# Fitting a nanobody to an ArsR-type domain

How can a binder grip a surface where acidic side chains lie beside nonpolar ones? Covering nonpolar groups is generally favorable, but taking water away from a charge is costly unless a polar partner replaces it. This site on the HTH arsR-type domain-containing protein of Haloferax sulfurifontis poses that problem.

Target sequence: MPEHTHGEAIDEVSGTRWEDLLGDGSKPAILLGMLARRHEDLNKTDIAKAADVTRMTVDRNLGDLLDLGVIKPTRKAGNAQMYQFDADSHVGAALLELDRALMLTAVDDEQRE

Starting nanobody (VHH): QVQLVESGGGSVQAGGSLRLSCAASGYIPDIYAMAWFRQAPGKGDERVAVILIGDGATNYADSVKGRFTISQDNAKNTVYLQMNSLKPEDTALYYCASVWYRNYRKPSLNWGQGTQVTVSS

The predicted pose of the binder on its target:
Amino acid sequence: MPEHTHGEAIDEVSGTRWEDLLGDGSKPAILLGMLARRHEDLNKTDIAKAADVTRMTVDRNLGDLLDLGVIKPTRKAGNAQMYQFDADSHVGAALLELDRALMLTAVDDEQRE
Amino acid sequence: QVQLVESGGGSVQAGGSLRLSCAASGYIPDIYAMAWFRQAPGKGDERVAVILIGDGATNYADSVKGRFTISQDNAKNTVYLQMNSLKPEDTALYYCASVWYRNYRKPSLNWGQGTQVTVSS
Repeated sequence: MPEHTHGEAIDEVSGTRWEDLLGDGSKPAILLGMLARRHEDLNKTDIAKAADVTRMTVDRNLGDLLDLGVIKPTRKAGNAQMYQFDADSHVGAALLELDRALMLTAVDDEQRE
Repeated sequence: QVQLVESGGGSVQAGGSLRLSCAASGYIPDIYAMAWFRQAPGKGDERVAVILIGDGATNYADSVKGRFTISQDNAKNTVYLQMNSLKPEDTALYYCASVWYRNYRKPSLNWGQGTQVTVSS
């Protein structure tokens, strides 16, 4: 009898389904972190925290994501450029649907235990 | 820790309606999504409906599309499941779950205790 814990200790989803699908590379991590905070813009330090990667890793990868249009520059805050996941882009919209599907799969896997 | 409390269950005749509530209380992290599940006697859990808290996007199991509606009350940290045109097959323990991030790469689920829905012929 595998069980979910009703009103008790939190069940953790084992790993992320993004990692299962796309591996544990830097670009998937950045995309997941920015997608999770998609309703606000972020500077590079915020992105690094959200993705659990270094600032240098963000610097190396952000250009490719901008070129794909999946993230966009928004405004400057002082000297800092701010960025946001672009949910209205073709790639961004598709990734939102992918994230929804991966979330449902993770939740459905909890049922099977 | 966040606690989820369901209410609104009960008995109803086929064709009737019920509205379930799931209130989140305690420490409330950045909740990504809320979902309703049900467990019918002798069956596994079925995810019935989900709502993404940020943009309000929803998804439904095929078995309930057009009959059930999930919605949220931004002011009360509460989600609802409006269940119309109920069938005996909808008889189940209904419970909610929250999906949230402890950090942005490690999602966690939290489950409510459930509320019984019984639909008689």

Every structure and binding effect described here is predicted by computation, not measured. Numbering is sequential along each chain and follows no antibody scheme. Each variant is compared with the parent sequence, meaning the best design so far.

## 1. N110Y

Q: The starting binder has no reliable pose, so the partners of its CDR3 residue Asn110 are unknown. What does N110Y do?

A: It gives a predicted loss and is dropped. The pose stays uncertain, leaving no contacts to explain why.

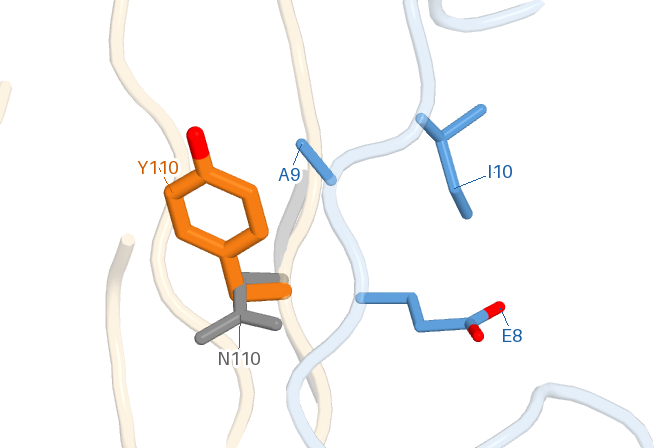
N110Y near target Glu8, Ala9 and Ile10, with the old side chain gray, the new one orange and target residues blue. In every panel, a dashed line is a polar contact in that particular model; the text goes by what most predictions agree on, which may be fewer bonds.

## 2. K106S

Q: Binder Lys106, also in CDR3, likewise has no assignable contacts. How does K106S fare?

A: Predicted binding is essentially unchanged, and Lys106 stays. Removing this charge does not settle the pose.

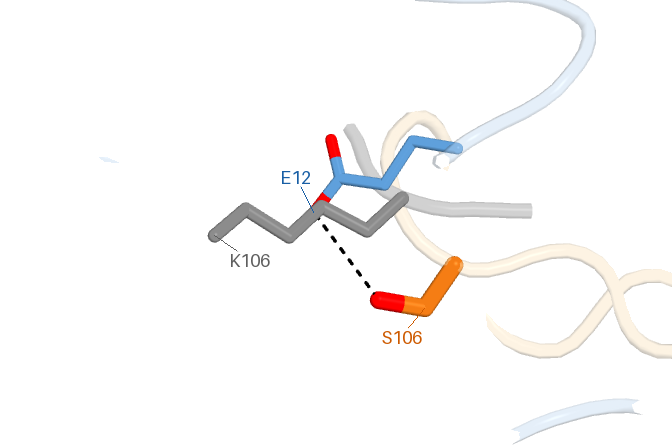
K106S beside target Glu12.

## 3. P107I

Q: The partners of binder Pro107 are equally uncertain. What follows from the CDR3 substitution P107I?

A: A predicted gain makes this the parent sequence. In a now well-defined pose, Ile107 forms a backbone-to-backbone hydrogen bond with target Ser14 and rests against Ser14 and Thr16. Proline lacks an amide hydrogen and restricts the backbone, so replacing it plausibly permits pairing with the target strand.

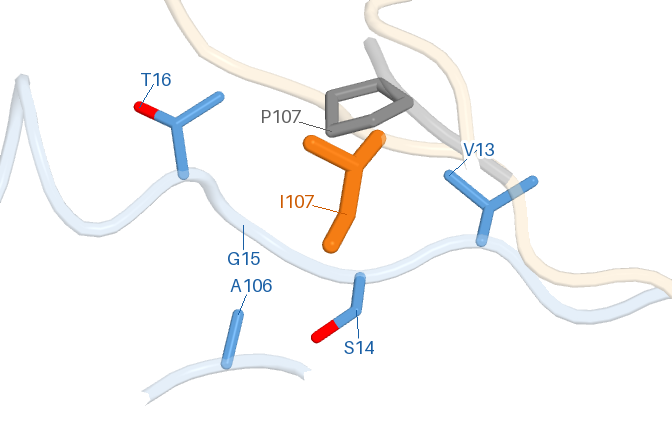
P107I with target Val13, Ser14, Gly15 and Thr16.

## 4. Y104G

Q: In CDR3, Tyr104 hydrogen-bonds with target Thr16, Trp18 and Gly23, and its packing partners include Trp18, Pro28, Ala29 and Leu32. What happens with Y104G?

A: The result is a predicted loss, so Tyr104 remains. The pose becomes unreliable, suggesting that this parent depends on the tyrosine's contacts or cannot afford glycine's flexibility.

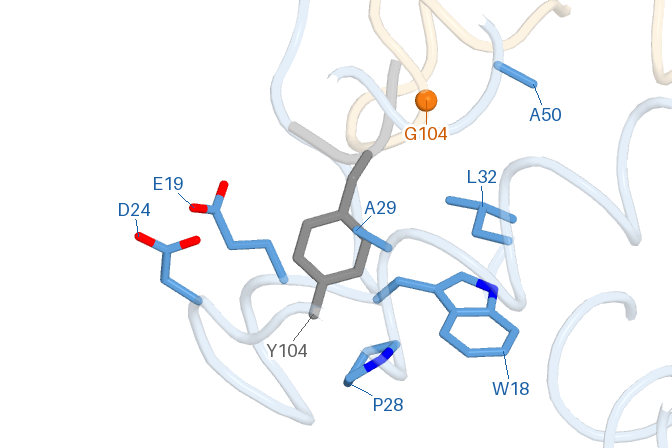
Y104G overlaid on the parent's pose, near target Trp18, Pro28 and Leu32.

## 5. S108R

Q: Ser108 in CDR3 only grazes target Glu12. What comes of S108R?

A: Arginine brings a predicted loss and is discarded. No dependable pose remains, so the cause is unclear, but a nearby acid evidently does not guarantee a useful salt bridge.

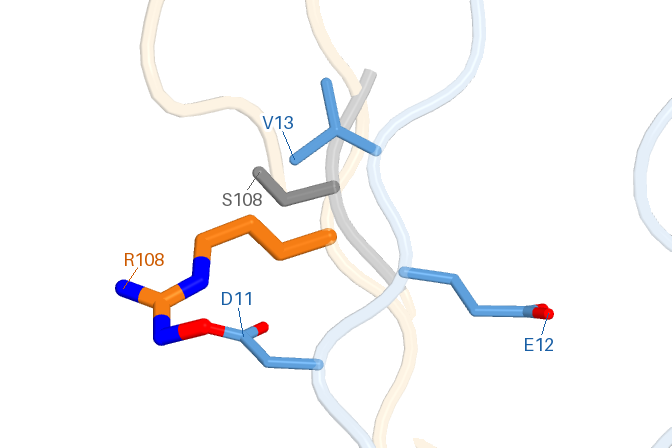
S108R with target Asp11, Glu12 and Val13.

## 6. Y104L

Q: Binder Tyr104 still lies against target Trp18, Pro28 and Leu32, with its hydrogen bonds intact. How does Y104L compare?

A: It shows a predicted loss, and the parent stands. The model cannot place this variant with confidence, which suggests that nonpolar bulk alone cannot replace the ring and hydroxyl in this parent.

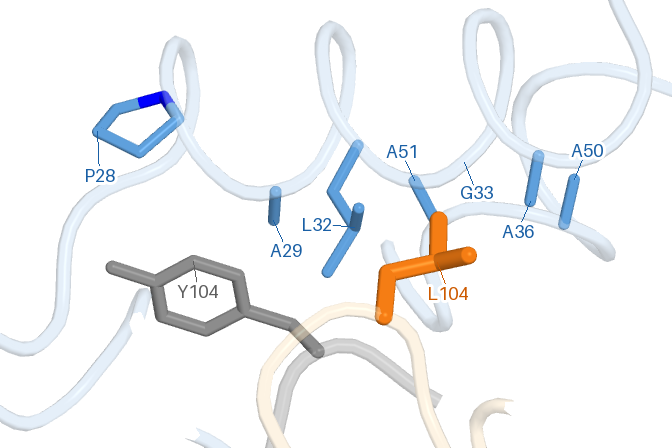
Y104L overlaid on the parent's pose, near target Pro28, Ala29 and Leu32.

## 7. R102K

Q: Arg102 in CDR3 brushes target Val13. Does R102K matter?

A: The prediction is about level, and Arg102 is retained. Lysine makes marginal contact with target Asp11, so the exchange probably trades one loosely engaged cation for another.

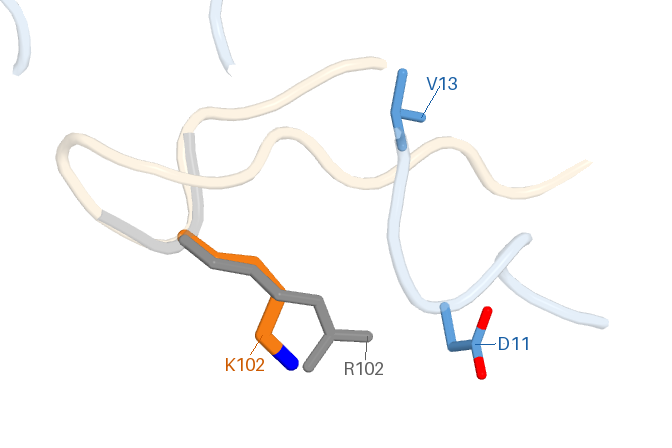
R102K with target Asp11 and Val13.

## 8. V99F

Q: Val99 in CDR3 sits against target Met103. What is the effect of V99F?

A: It yields a predicted gain and is carried forward. Phe99 reaches target Met103, Val107 and Glu110, while binder Val50 and Leu109 add packing against target Val107 and Glu12, respectively. The larger ring likely covers more of the helix face.

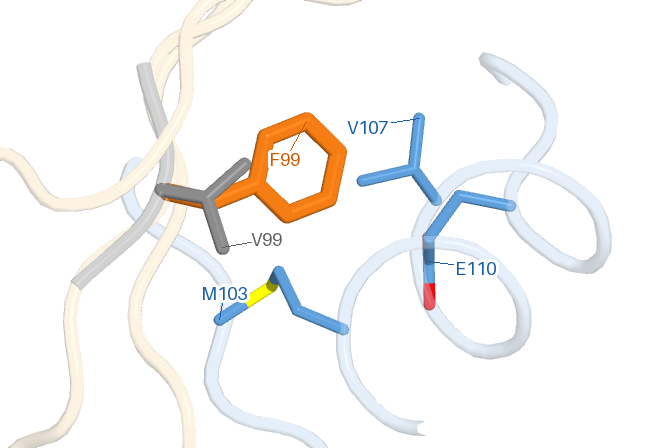
V99F with target Met103, Val107 and Glu110.

## 9. Y32R

Q: In CDR1, Tyr32 hydrogen-bonds to target Asp99 and leans on Asp99 and Met103. What does Y32R bring?

A: A large predicted gain follows, and Arg32 joins the parent sequence. It forms a salt bridge with target Asp99 while keeping contact with Met103. That pairing seems to outweigh two new like-charge approaches: Arg32 near target Arg38, and binder Asp30 near target Glu40.

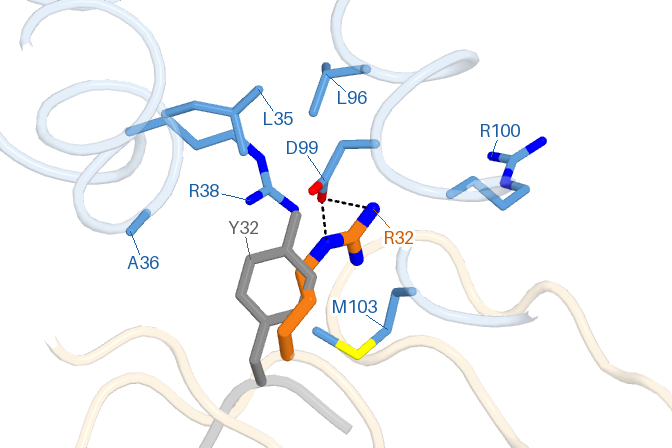
Y32R with target Arg38, Asp99 and Met103.

## 10. N103Y

Q: Asn103 in CDR3 has only glancing contact with target Thr16, Leu32, Ala50 and Asp52. How does N103Y turn out?

A: The predicted loss is large, so Asn103 stays. Tyrosine merely skims target Ala50. Although other contacts form, binder Tyr101 leaves target Trp18 and binder Tyr104 loses its hydrogen bond to target Thr16, suggesting that the ring rearranges the loop.

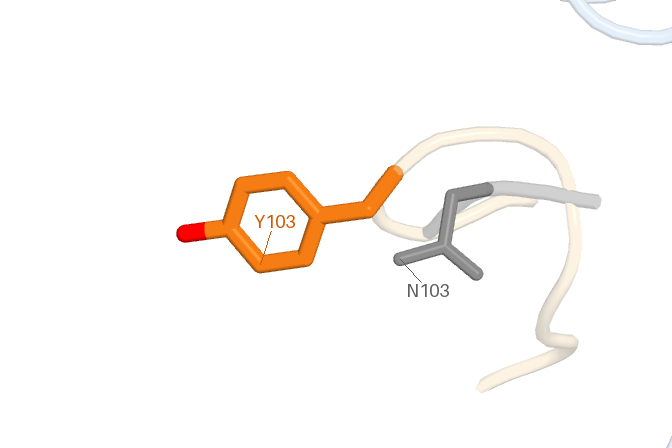
N103Y, with the parent overlaid on the variant's pose and no target residue near enough to draw.

## 11. Y104G and L109K

Q: Binder Tyr104 occupies the patch around target Trp18 and Leu32. In the same loop, Leu109 pairs its backbone with target Glu12 and contacts Glu12 and Glu110. What do Y104G and L109K do together?

A: They produce a predicted gain, and both are kept. Gly104 makes a backbone hydrogen bond with target Ala50. Lys109 preserves the Glu12 pairing and adds a hydrogen bond to target Ser14 and a salt bridge with target Glu110.

Lysine plausibly suits these acidic surroundings, and anchors acquired since variant 4 may make the tyrosine dispensable. Neither substitution is tested alone in this parent, so neither earns sole credit.

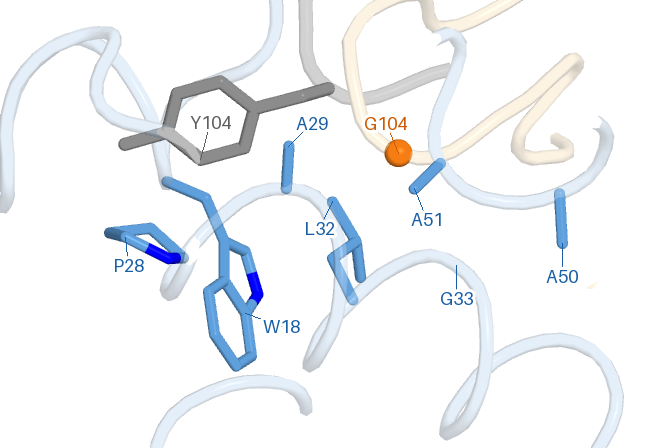
Y104G with target Trp18, Leu32 and Ala50.

## 12. Y101R

Q: Tyr101 in CDR3 nestles among target Thr16, Leu32, Ala36 and Met103 and hydrogen-bonds to Asp99. What results from Y101R?

A: A large predicted loss rules it out. Arginine forms a salt bridge with target Asp99 but gives up the ring's packing, and binder Asp45 and Asp55 lose contacts too. Charge pairing apparently cannot compensate for vacating this largely nonpolar niche.

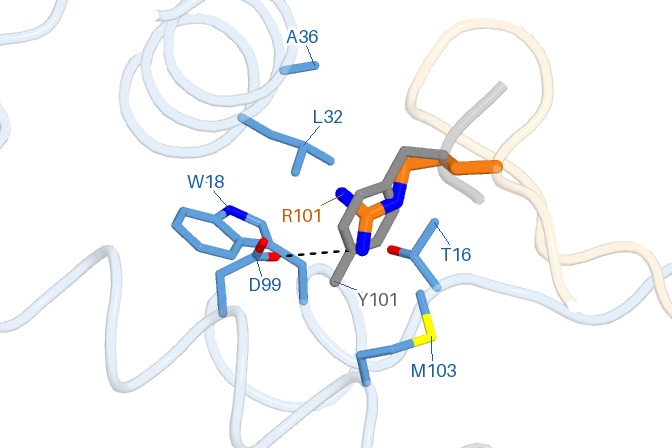
Y101R with target Leu32, Ala36, Asp99 and Met103.

## 13. A33P and F99Y

Q: Ala33 in CDR1 touches target Met103, and binder Phe99 spans target Met103, Val107 and Glu110. How do A33P and F99Y fare?

A: The pair suffers a large predicted loss and is set aside. No trustworthy pose survives. Proline may distort CDR1, or the added hydroxyl may be costly to bury, but the effects cannot be separated.

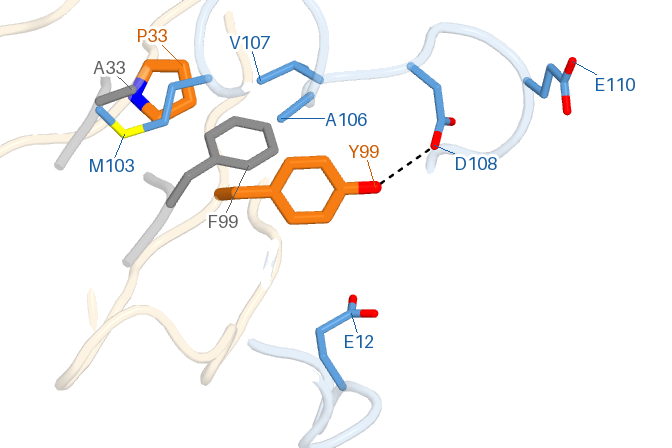
A33P and F99Y with target Met103, Val107 and Glu110.

## 14. A57V

Q: Ala57 in CDR2 has no consistent target partner. What does A57V change?

A: Neither a gain nor a loss is predicted, and alanine stays. Valine just reaches target Arg100 and Leu104, probably burying too little surface to matter.

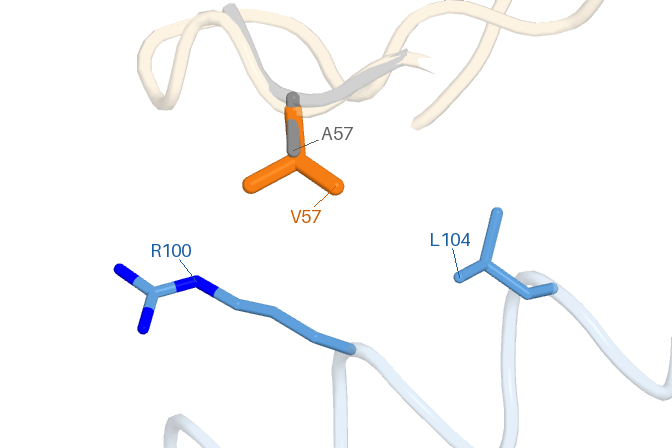
A57V with target Arg100 and Leu104.

## 15. F99V and K109L

Q: Binder Phe99 covers target Met103, Val107 and Glu110, while binder Lys109 bonds with target Glu12, Ser14 and Glu110. What if F99V and K109L restore the starting residues?

A: The reversal causes a large predicted loss and is not adopted. The pose is no longer well defined, plausibly because ring packing and a salt bridge vanish together, though each one's share is unknown.

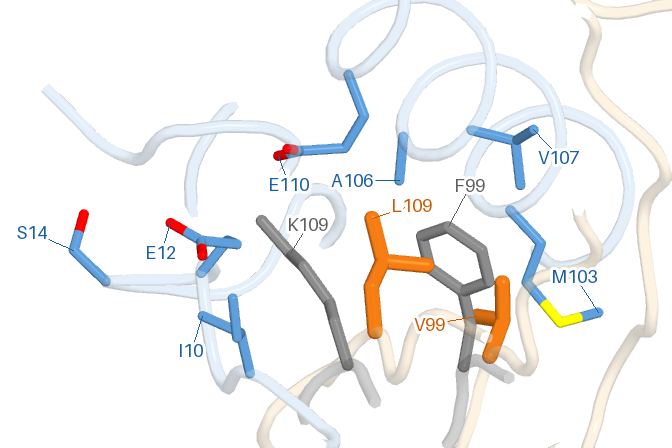
F99V and K109L with target Glu12, Ser14, Met103 and Glu110.

## 16. S108N

Q: Binder Ser108 lightly contacts target Asp11, Glu12 and Val13. Where does S108N lead?

A: Predicted binding holds roughly steady, leaving Ser108 in place. Asparagine grazes target Glu12 and Val13, and binder Arg102 loses its salt bridge with target Asp11. A small polar residue seems tolerable here, unlike the earlier arginine.

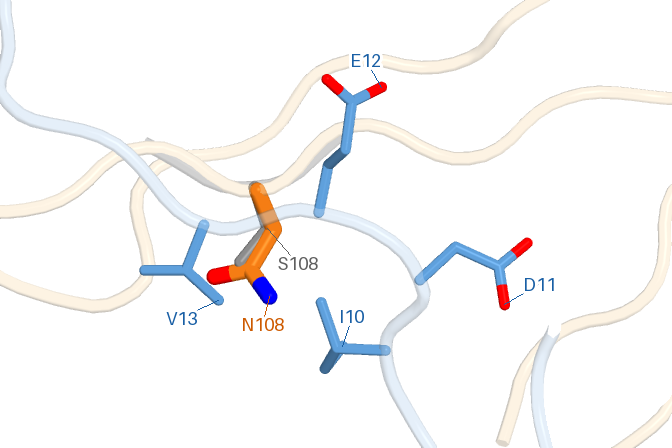
S108N with target Asp11, Glu12 and Val13.

## 17. L52I

Q: Leu52 in CDR2 rests on target Arg100, Met103 and Leu104. How does L52I compare?

A: The exchange is predicted to be neutral, so leucine remains. Isoleucine meets the same target residues, suggesting that either branched shape suits this patch.

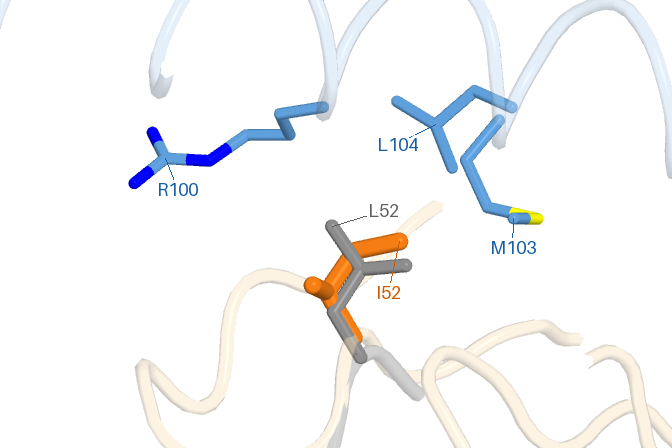
L52I with target Arg100, Met103 and Leu104.

## 18. K106Y

Q: Binder Lys106 lies against target Val13. What is expected of K106Y?

A: No appreciable change is predicted, and the parent is kept. Tyrosine also contacts Val13. Together with K106S, this suggests that the charge here matters little.

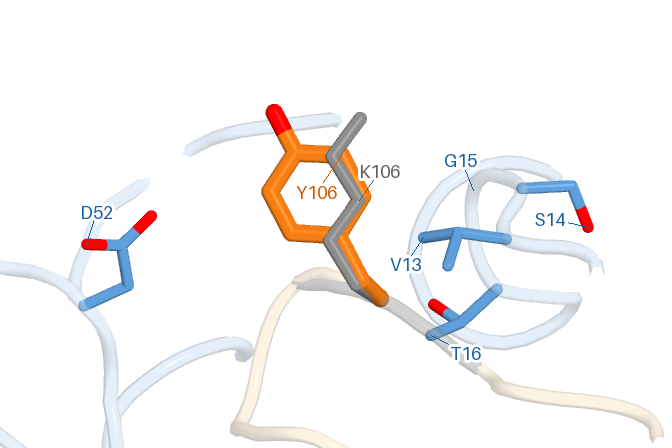
K106Y with target Val13, Ser14 and Asp52.

## What this target wants from a binder

The best design is variant 11, which carries Y32R, V99F, Y104G, P107I and L109K and shows a large predicted gain over the start.

Final sequence: QVQLVESGGGSVQAGGSLRLSCAASGYIPDIRAMAWFRQAPGKGDERVAVILIGDGATNYADSVKGRFTISQDNAKNTVYLQMNSLKPEDTALYYCASFWYRNGRKISKNWGQGTQVTVSS

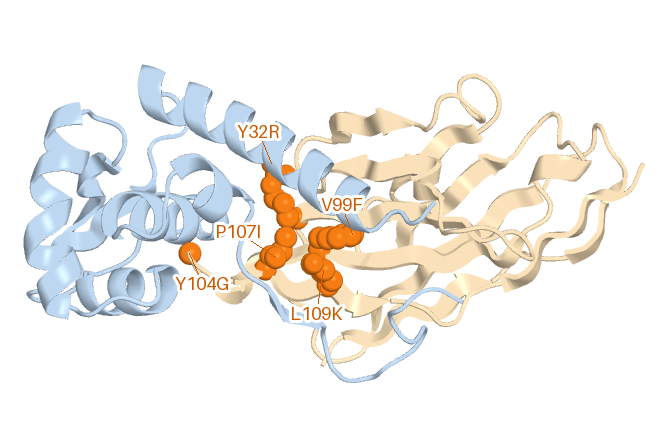
The final complex, with the target pale blue, the binder pale orange and side chains that differ from the start as orange spheres.

The predictions favor nonpolar cover for the target helix bearing Met103, Leu104 and Val107. On the binder, that means aromatic Phe99 and Tyr101, with leucine or isoleucine at position 52. They also favor flanking cations: binder Arg32 for target Asp99, and binder Lys109, introduced only alongside Gly104, for target Glu110.

Along the target strand from Glu12 to Ser14, the models favor backbone pairing through binder positions 107 and 109, with isoleucine preferred to proline at 107. Binder position 104 depends on context, and glycine succeeds there only with other anchors present. Positions 57, 102 and 106 tolerate the substitutions tried.

The predictions argue against arginine at binder positions 101 and 108, tyrosine at 103 and, in the starting design, at 110, and Pro33 combined with Tyr99. On this acidic target, added positive charge appears to help where it finds a partner while preserving the packing around it.